The binder, a 112-residue nanobody, covers a mostly helical surface of a DUF86 domain-containing protein, together with a short loop that leads into one of the helices.

Target sequence: MRNDRIFIEHILISISAIESFIKDVDKNHFLKNRMIQSAIIREIEIIGEAAKNISKETRNKNRHIPWKQITGMRDQLIHHYFGVDLQLVWNTIVKAISPLKKQIENLRKELS

Starting binder sequence: EVQLVESGGGLVQAGGSLRLSCVASGINVEEHSFAWYRQPPGNERDWVATILGFFIEYADSVKGRFTVSRDNAKNTLYLQMNSLEPEDTATYYCWDTNDRIWGQGTLVTVSS

Folding the sequences together gives this model.
């Protein structure tokens, strides 16, 4: 889809924001800092929304990217009644953001 | 040098189970994203499953029957295949999606 590049760039911008927010931040600092927590949660929502807008054609060609998990990421980490599972949020960004960034960068190269 | 070596394939009767292994060298499996693909005889490679951080996603045809897991101490990925059907007959490949390195494949044959 011709608009896919725009949404791919949105995902990369939000990943870079997350990386910036946790620069020099350890787990304990993250768990105690509501401003950082709220900022990261917003970026996760942006990533999920942008991924929803990537065309089915592009997503079908790139099944190795876990599109359903990315688009549903907010609902997985955040509960209306029970609040945010902050330990799961931290583990997700520490372990998933870097390989996700690489996958989205590779996708961008393929669409140029 | 990054290398991936699959093993555990073989002949199994329909309804049976197999566990495939993908041993990695030259990288830490915890830090990379991986996918399992399969190539049925005379057909193209089909995506089976992806693991990226905590995110695990399966093709609809294997969901509920196949499970991906990771053993970081052994630097190994697993594909547990249960309730096998003849249409699961294929050569199974693991793929480091970050480095774009394929394993050599392991053949699974499911007899009726």
């Amino acid at each position: 889809m011709r608009n896919d590049r725009i949404f791919i760039e949105h995902i990369l911008i939000s990943i870079s924001a997350i990386e910036s927010f946790i620069k020099d931040v350890d787990k304990n600092h993250f768990l105690k800092n509501r401003m950082i927590q709220s900022a990261i949660i917003r970026e996760i929502e942006i990533i999920g929304e942008a991924a929803k807008n990537i065309s089915k054609e592009t997503r079908n060609k790139n099944r190795h990217i876990p599109w359903k998990q990315i688009t549903g990421m907010r609902d997985q980490l955040i509960h209306h009644y029970f609040g945010v599972d902050l330990q799961l949020v931290w583990n997700t960004i520490v372990k998933a953001i870097s390989p996700l960034k690489k996958q989205i960068e590779n996708l961008r190269k393929e669409l140029s | 040098e990054v290398q991936l070596v699959e093993s555990g394939g073989g002949l199994v009767q329909a309804g049976g189970s197999l566990r495939l292994s993908c041993v990695a060298s030259g990288i830490n499996v915890e830090e990379h994203s991986f996918a399992w693909y399969r190539q049925p005889p005379g057909n193209e490679r089909d995506w089976v499953a992806t693991i990226l951080g905590f995110f695990i996603e399966y093709a609809d045809s294997v969901k509920g029957r196949f499970t991906v897991s990771r053993d970081n101490a052994k630097n190994t990925l697993y594909l547990q295949m249960n309730s096998l059907e003849p249409e699961d007959t294929a050569t199974y490949y693991c793929w480091d999606t970050n480095d774009r390195i394929w394993g050599q494949g392991t053949l699974v044959t499911v007899s009726s």

Residues are numbered sequentially along each chain, not by an antibody scheme. At the start, binder W47, T50, W95 and T97 gather around R63 and H64 of the target loop. In CDR2, L52, F54, F55 and E57 cover a patch that includes target P66, Q69, T92 and A96. CDR3 runs along the target helix from P99 to E110, and E30 in CDR1 forms a salt bridge with target K95.

All structures and binding outcomes here are computer predictions, not measurements. Each step mutates the current lead, the best design so far, and is compared with it.

## Step 1: S33D

Problem: Would the S33D variant be a stronger or a weaker candidate for binding the target?

Solution: Weaker, the prediction suggests, so S33 stays. This CDR1 serine only grazes target P99 and Q103. The variant has no reliable bound structure, but a carboxylate may be hard to accommodate beside these uncharged residues.

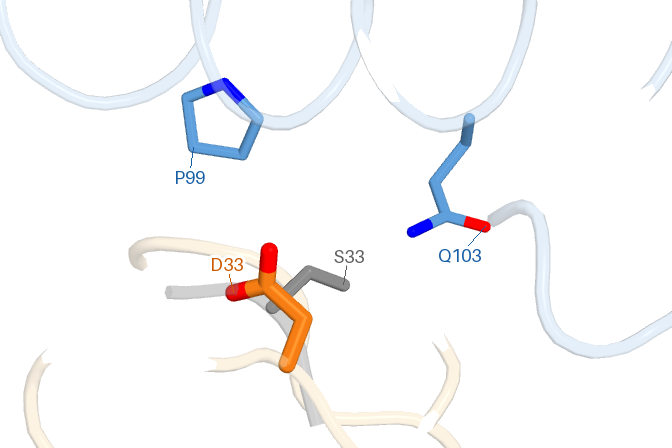
S33D beside target P99 and Q103, with the old side chain gray, the new one orange and target residues blue. These views use one predicted model apiece and draw its polar contacts as dashes; the discussion ignores those that don't recur across predictions.

## Step 2: E30Q, T50Q, T97S

Problem: How do E30Q, T50Q and T97S alter the interaction with the target?

Solution: The predicted interaction is greatly diminished, and the current lead stands. E30Q removes the charge that pairs with target K95. Both threonines lie against target H64, T50 hydrogen-bonding to its backbone and T97 to target Q103. The new contacts are uncertain, and no single mutation can be blamed.

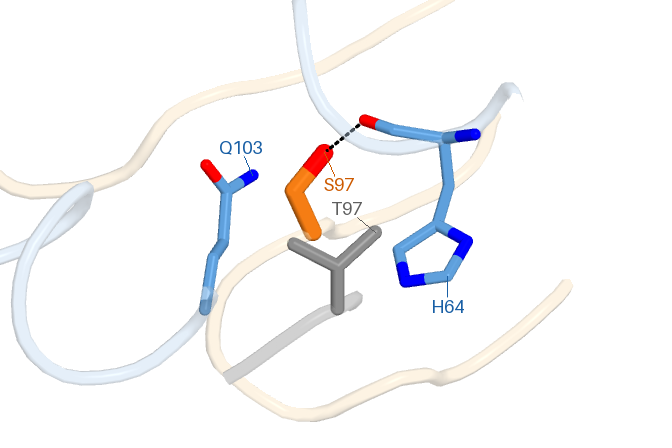
T97S with target H64 and Q103.

## Step 3: A35P, F54Y, I56F

Problem: Are A35P, F54Y and I56F favorable changes for binding?

Solution: No, together they are predicted to be unfavorable and are dropped. Binder F54 rests on target L88, N91, T92 and K95, while A35 and I56 brush target H64 and Q69, respectively. The variant cannot be placed with confidence. Proline may distort its strand, or the tyrosine hydroxyl may fit poorly.

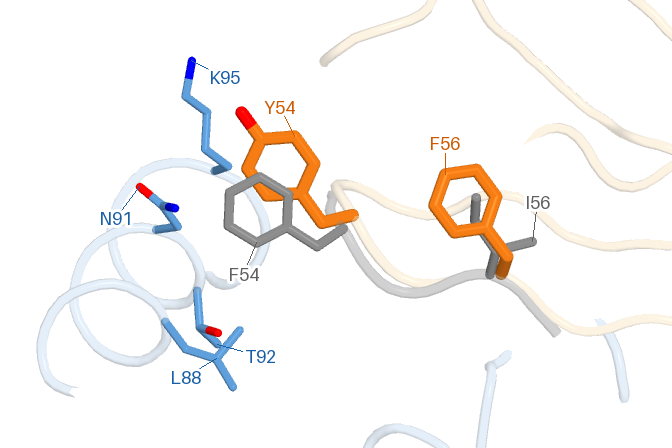
F54Y and I56F with target L88, N91, T92 and K95.

## Step 4: H32V, S33A, L52N

Problem: Do H32V, S33A and L52N leave the binder's affinity unchanged?

Solution: No, predicted affinity rises sharply, and this becomes the current lead. In CDR1, V32 just reaches target P99, where H32 has no steady contact, and A33 settles against target Q103. In CDR2, N52 gives up leucine's contacts with target P66 and L100 but hydrogen-bonds to the A96 backbone. Binder T50 and N98 gain hydrogen bonds to the backbones of target R63 and P99. The loops may be seating more closely, though this step cannot divide the credit.

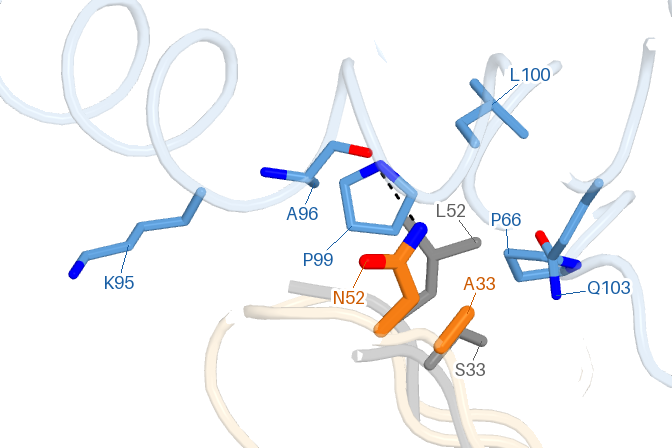
L52N and S33A with target P66, A96, P99, L100 and Q103.

## Step 5: N52Y, A59V, R100H

Problem: Do N52Y, A59V and R100H weaken or strengthen association with the target?

Solution: They greatly weaken the computed association and are discarded. No dependable structure emerges. Tyrosine probably cannot copy N52's bond to target A96, and histidine, shorter and mostly neutral, is unlikely to keep R100's salt bridge with target E110. Binder A59 only skims target R63.

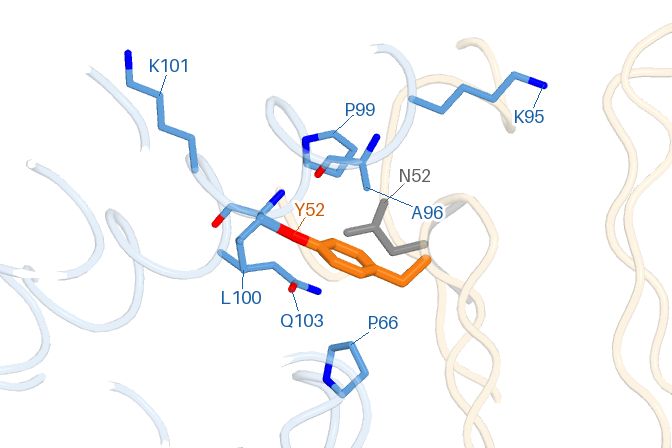
N52Y with target residues including P66, A96 and P99.

## Step 6: N98A

Problem: Would N98A make a stronger or a weaker candidate?

Solution: A much weaker one, by prediction, so N98 stays. This CDR3 residue lies on target P99 and K102 and hydrogen-bonds to the P99 backbone, while its own backbone bonds to target N106. Alanine's contacts are unresolved, but the single mutation suggests that the amide side chain helps anchor the loop.

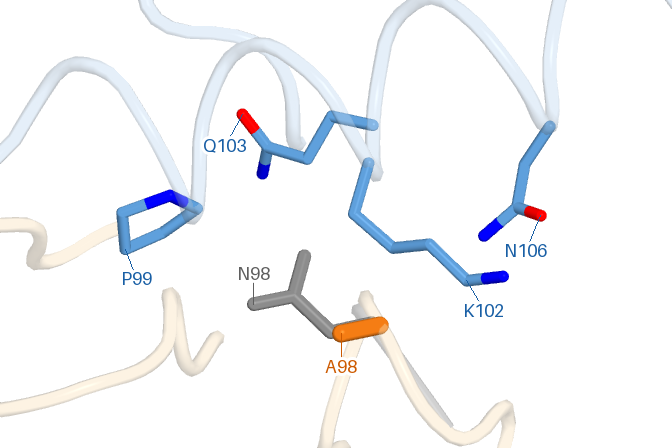
N98A, laid onto the earlier design's pose, with target P99, K102, Q103 and N106.

## Step 7: F55W

Problem: How does F55W alter the interaction between binder and target?

Solution: The predicted interaction is enhanced, and W55 joins the current lead. Tryptophan keeps phenylalanine's contacts with target P66, Q69, M73, T92 and A96 and also reaches I70 and L100. The larger ring seems to fill this largely nonpolar hollow more completely.

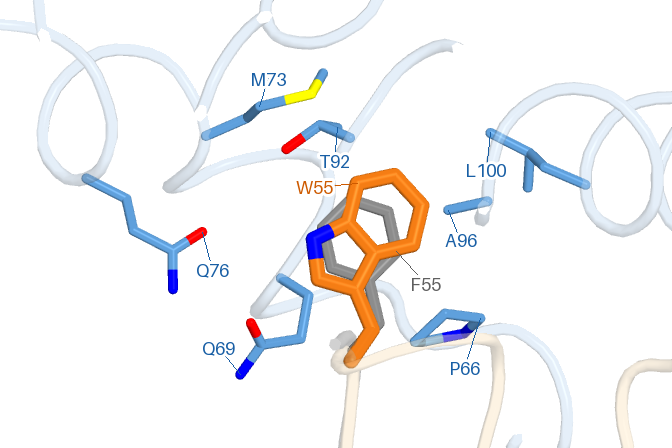
F55W with target P66, Q69, M73, Q76, T92, A96 and L100.

## Step 8: V32F, A35V, R100K

Problem: Is the combination of V32F, A35V and R100K favorable for binding?

Solution: No, it is modelled as highly unfavorable and is set aside. V32 grazes target P99 and A35 sits against target H64, so larger residues may crowd them. Lysine keeps the charge but may not bridge target E110 and the N106 backbone as R100 does. Without a trustworthy structure, these remain guesses.

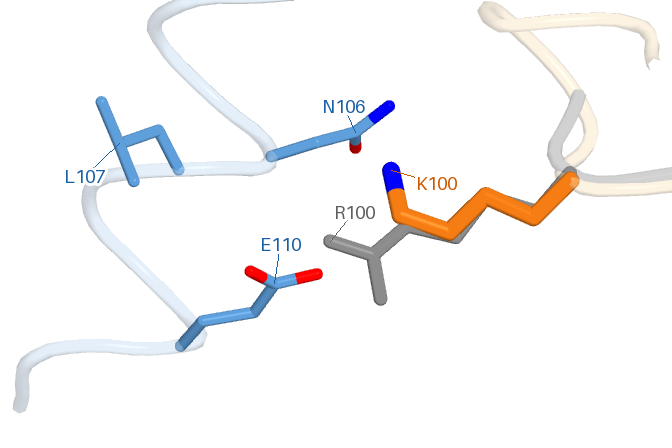
R100K, laid onto the earlier design's pose, with target N106, L107 and E110.

## Step 9: V32I, A35M, E57F

Problem: Do V32I, A35M and E57F leave affinity unchanged?

Solution: No, predicted affinity drops steeply, and the current lead holds. Binder E57 lies on target P66, K68 and Q69 and hydrogen-bonds to the K68 and Q69 backbone, which a phenyl ring cannot do. The CDR1 mutations add bulk near target P99 and H64. How the variant would sit is unclear.

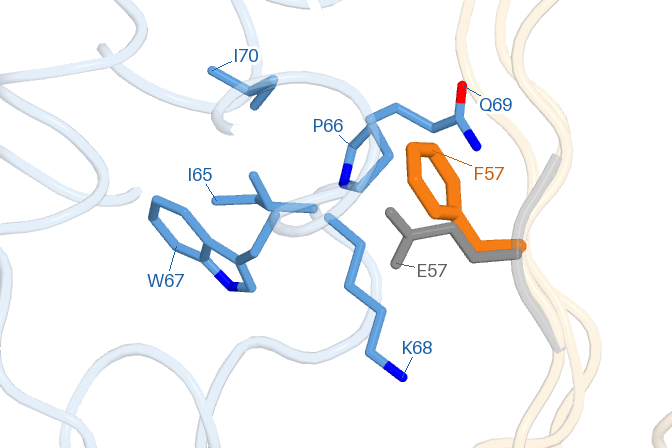
E57F, laid onto the earlier design's pose, with target I65 through I70.

## Step 10: N28I, N52L, G53Y

Problem: Do N28I, N52L and G53Y weaken or strengthen the association?

Solution: Neither; predicted binding is about the same, and they are not kept. L52 trades the hydrogen bond to target A96 for packing against P66 and L100. Unlike glycine, Y53 reaches target N91, K95 and A96, while binder position 28 has no steady contact either way. Binder W55 gains a hydrogen bond to target Q76 but leaves I70. Gains and losses may cancel.

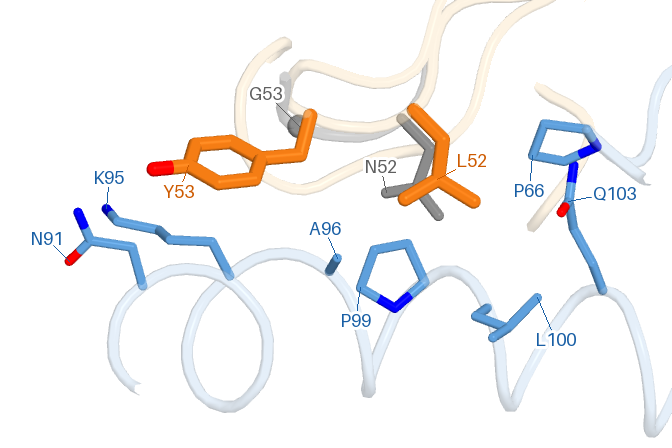
N52L and G53Y with target P66, N91, K95, A96 and L100.

## Step 11: N52G, F54H, I56Y

Problem: Would N52G, F54H and I56Y give a stronger or a weaker candidate?

Solution: Far weaker, as computed, so the current lead remains. Glycine removes the side chain that meets target A96 and P99 and may loosen CDR2. F54 rests only on target N91 and I56 hardly meets target Q69. With no reliable placement, each mutation's share is unknown.

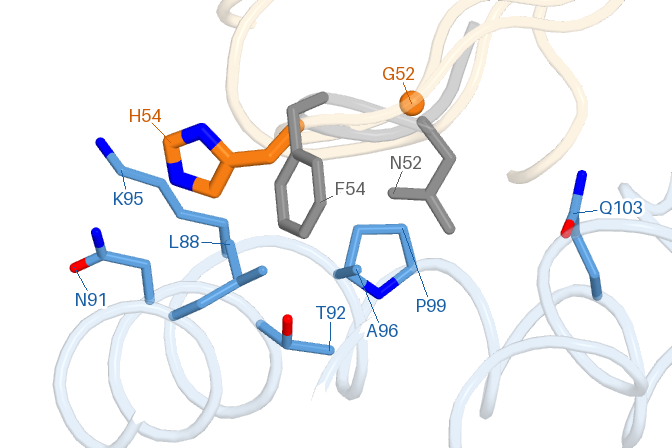
N52G and F54H, laid onto the earlier design's pose, with target N91, K95, A96 and P99.

## Step 12: A33I, T50M, E57F

Problem: How do A33I, T50M and E57F alter the interaction?

Solution: The modelled interaction is much diminished, and none is kept. The variant's contacts are uncertain, but methionine lacks the hydroxyl of T50, which bonds to the backbone of target R63 and H64. E57F likewise removes a partner for the target's K68 and Q69 backbone, and I33 may crowd target Q103.

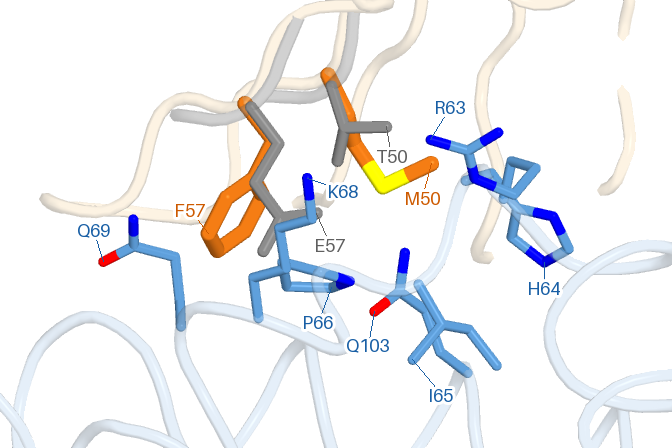
E57F and T50M, laid onto the earlier design's pose, with target R63, H64, P66, K68 and Q69.

## Step 13: E57D, N98Q, R100Y

Problem: Are E57D, N98Q and R100Y favorable for binding?

Solution: No, the prediction is strongly unfavorable, and the current lead stays. D57 retains only target P66, losing the bonds to the K68 and Q69 backbone. Q98 keeps target K102 and N106 but loses P99. Y100 replaces the salt bridge to target E110 with a hydrogen bond and loses the bond to the N106 backbone. Side-chain length seems to matter as well as chemistry.

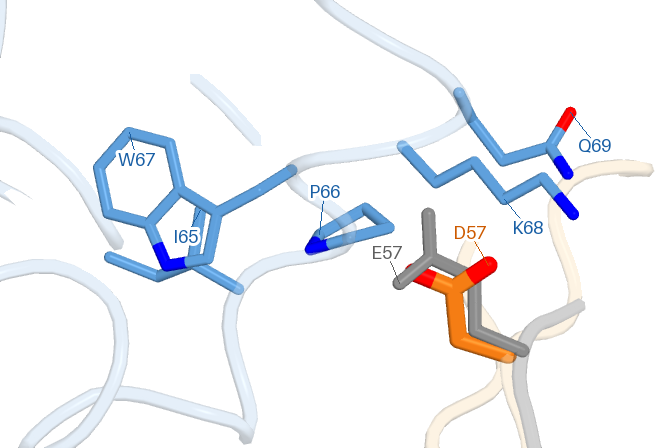
E57D with target I65 through Q69.

## Step 14: A33S

Problem: Does A33S leave affinity unchanged?

Solution: No, predicted affinity drops, so A33 stays. Serine still lies against target Q103 and even adds a hydrogen bond to it, so the contacts do not explain the loss. Burying the hydroxyl may cost more than the bond repays. This reversal suggests that S33A contributes to the gain in step 4.

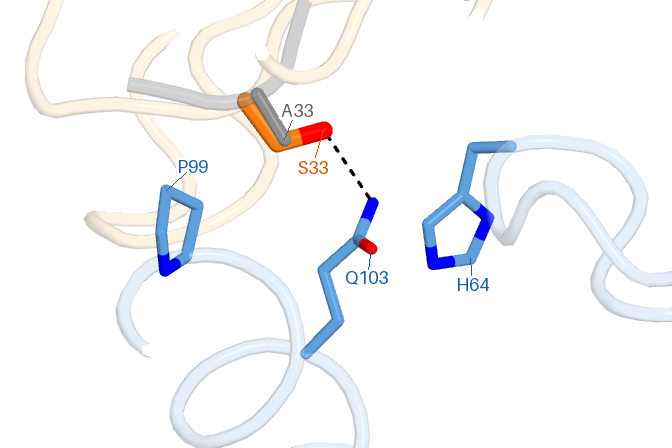
A33S with target H64, P99 and Q103.

## Step 15: F34M, N52L, F54D

Problem: Do F34M, N52L and F54D weaken or strengthen the association?

Solution: They strengthen the predicted association and enter the current lead. D54 exchanges phenylalanine's contact with target N91 for a salt bridge with K95. L52 regains target P66 and L100 but forfeits the A96 hydrogen bond, and binder position 34 stays off the interface. Framework Y37 and W47 now meet target H64. Meanwhile W47 loses its bond to target R63, T50 its contact with target P66, and W55 its contact with target L100. The new charge pair is a plausible cause, but it is not tested alone.

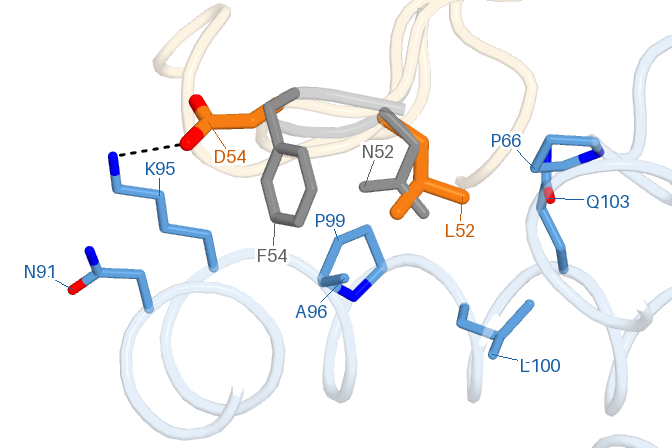
N52L and F54D with target P66, N91, K95, A96 and L100.

## Step 16: A33G, T50Y, I56E

Problem: Would A33G, T50Y and I56E make a stronger or a weaker candidate?

Solution: A far weaker one is predicted, and the mutations are dropped. Glycine removes the methyl group facing target Q103, tyrosine may be too large for T50's place against target H64, and I56E adds charge near target Q69. No dependable structure is available to separate these possibilities.

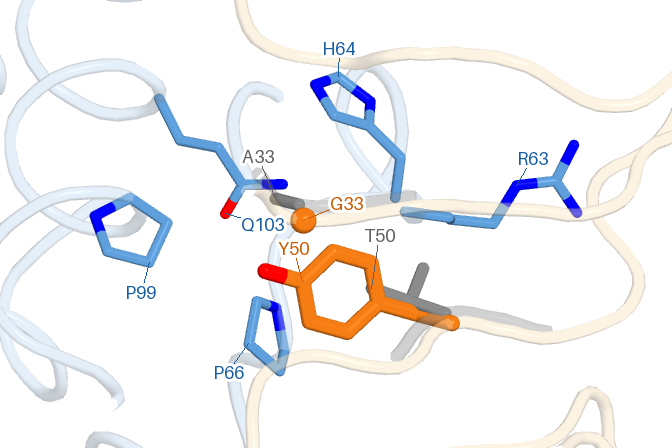
T50Y and A33G, laid onto the earlier design's pose, with target R63, H64 and Q103.

## Step 17: A35I, L52A, R100P

Problem: How do A35I, L52A and R100P alter the interaction?

Solution: The computed interaction is severely diminished, leaving the current lead in place. The bound arrangement is uncertain, but alanine is unlikely to span target P66, A96, P99 and L100 as L52 does. Proline cannot form a salt bridge with target E110 and may bend CDR3, while I35 adds bulk beside target H64.

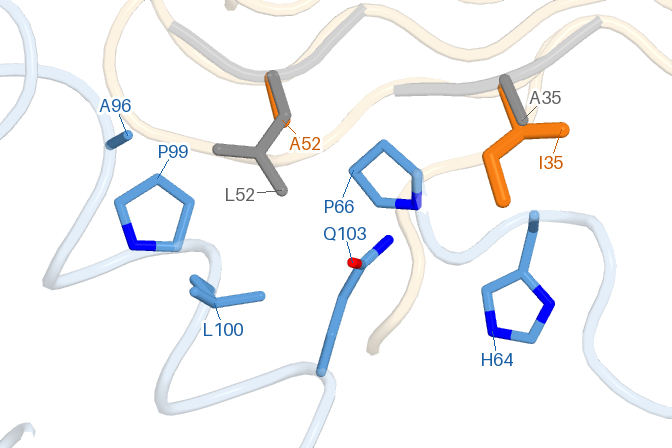
L52A and A35I, laid onto the earlier design's pose, with target H64, P66, A96, P99 and L100.

## What the target wants

The best design is the one from step 15, carrying H32V, S33A, F34M, F54D and F55W, with position 52 back at leucine. It is predicted to bind far better than the start, and its interface is modelled with confidence.

Final binder sequence: EVQLVESGGGLVQAGGSLRLSCVASGINVEEVAMAWYRQPPGNERDWVATILGDWIEYADSVKGRFTVSRDNAKNTLYLQMNSLEPEDTATYYCWDTNDRIWGQGTLVTVSS

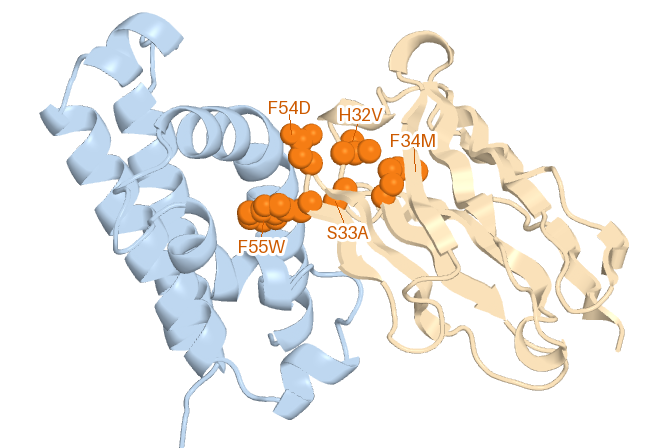
The final complex, with the target pale blue, the binder pale orange and side chains that differ from the start as orange spheres.

The predictions favor a nonpolar center: binder W55 against target Q69, I70, M73, T92 and A96, and a small alanine at binder position 33 against target Q103. Single mutations support both choices. Binder position 52 accepts leucine for packing or asparagine for a hydrogen bond to the target backbone.

Around this center, they favor polar side chains of the right length to reach the target's backbone: binder T50 at target H64, E57 at target K68 and Q69, and N98 at target P99. Of these, only N98 is tested alone. Binder aromatics Y37, W47 and W95, along with T97, surround target H64. Complementary charges complete the interface, with binder D54, D60 and R100 pairing with target K95, K68 and E110, respectively.

The predictions argue against serine or aspartate at binder position 33 and against trimming N98 to alanine. With less certainty, because the mutations come in groups, they also argue against enlarging A35 or T50, placing a tiny or aromatic residue at position 52, and replacing E57 or R100, even with a residue of the same charge.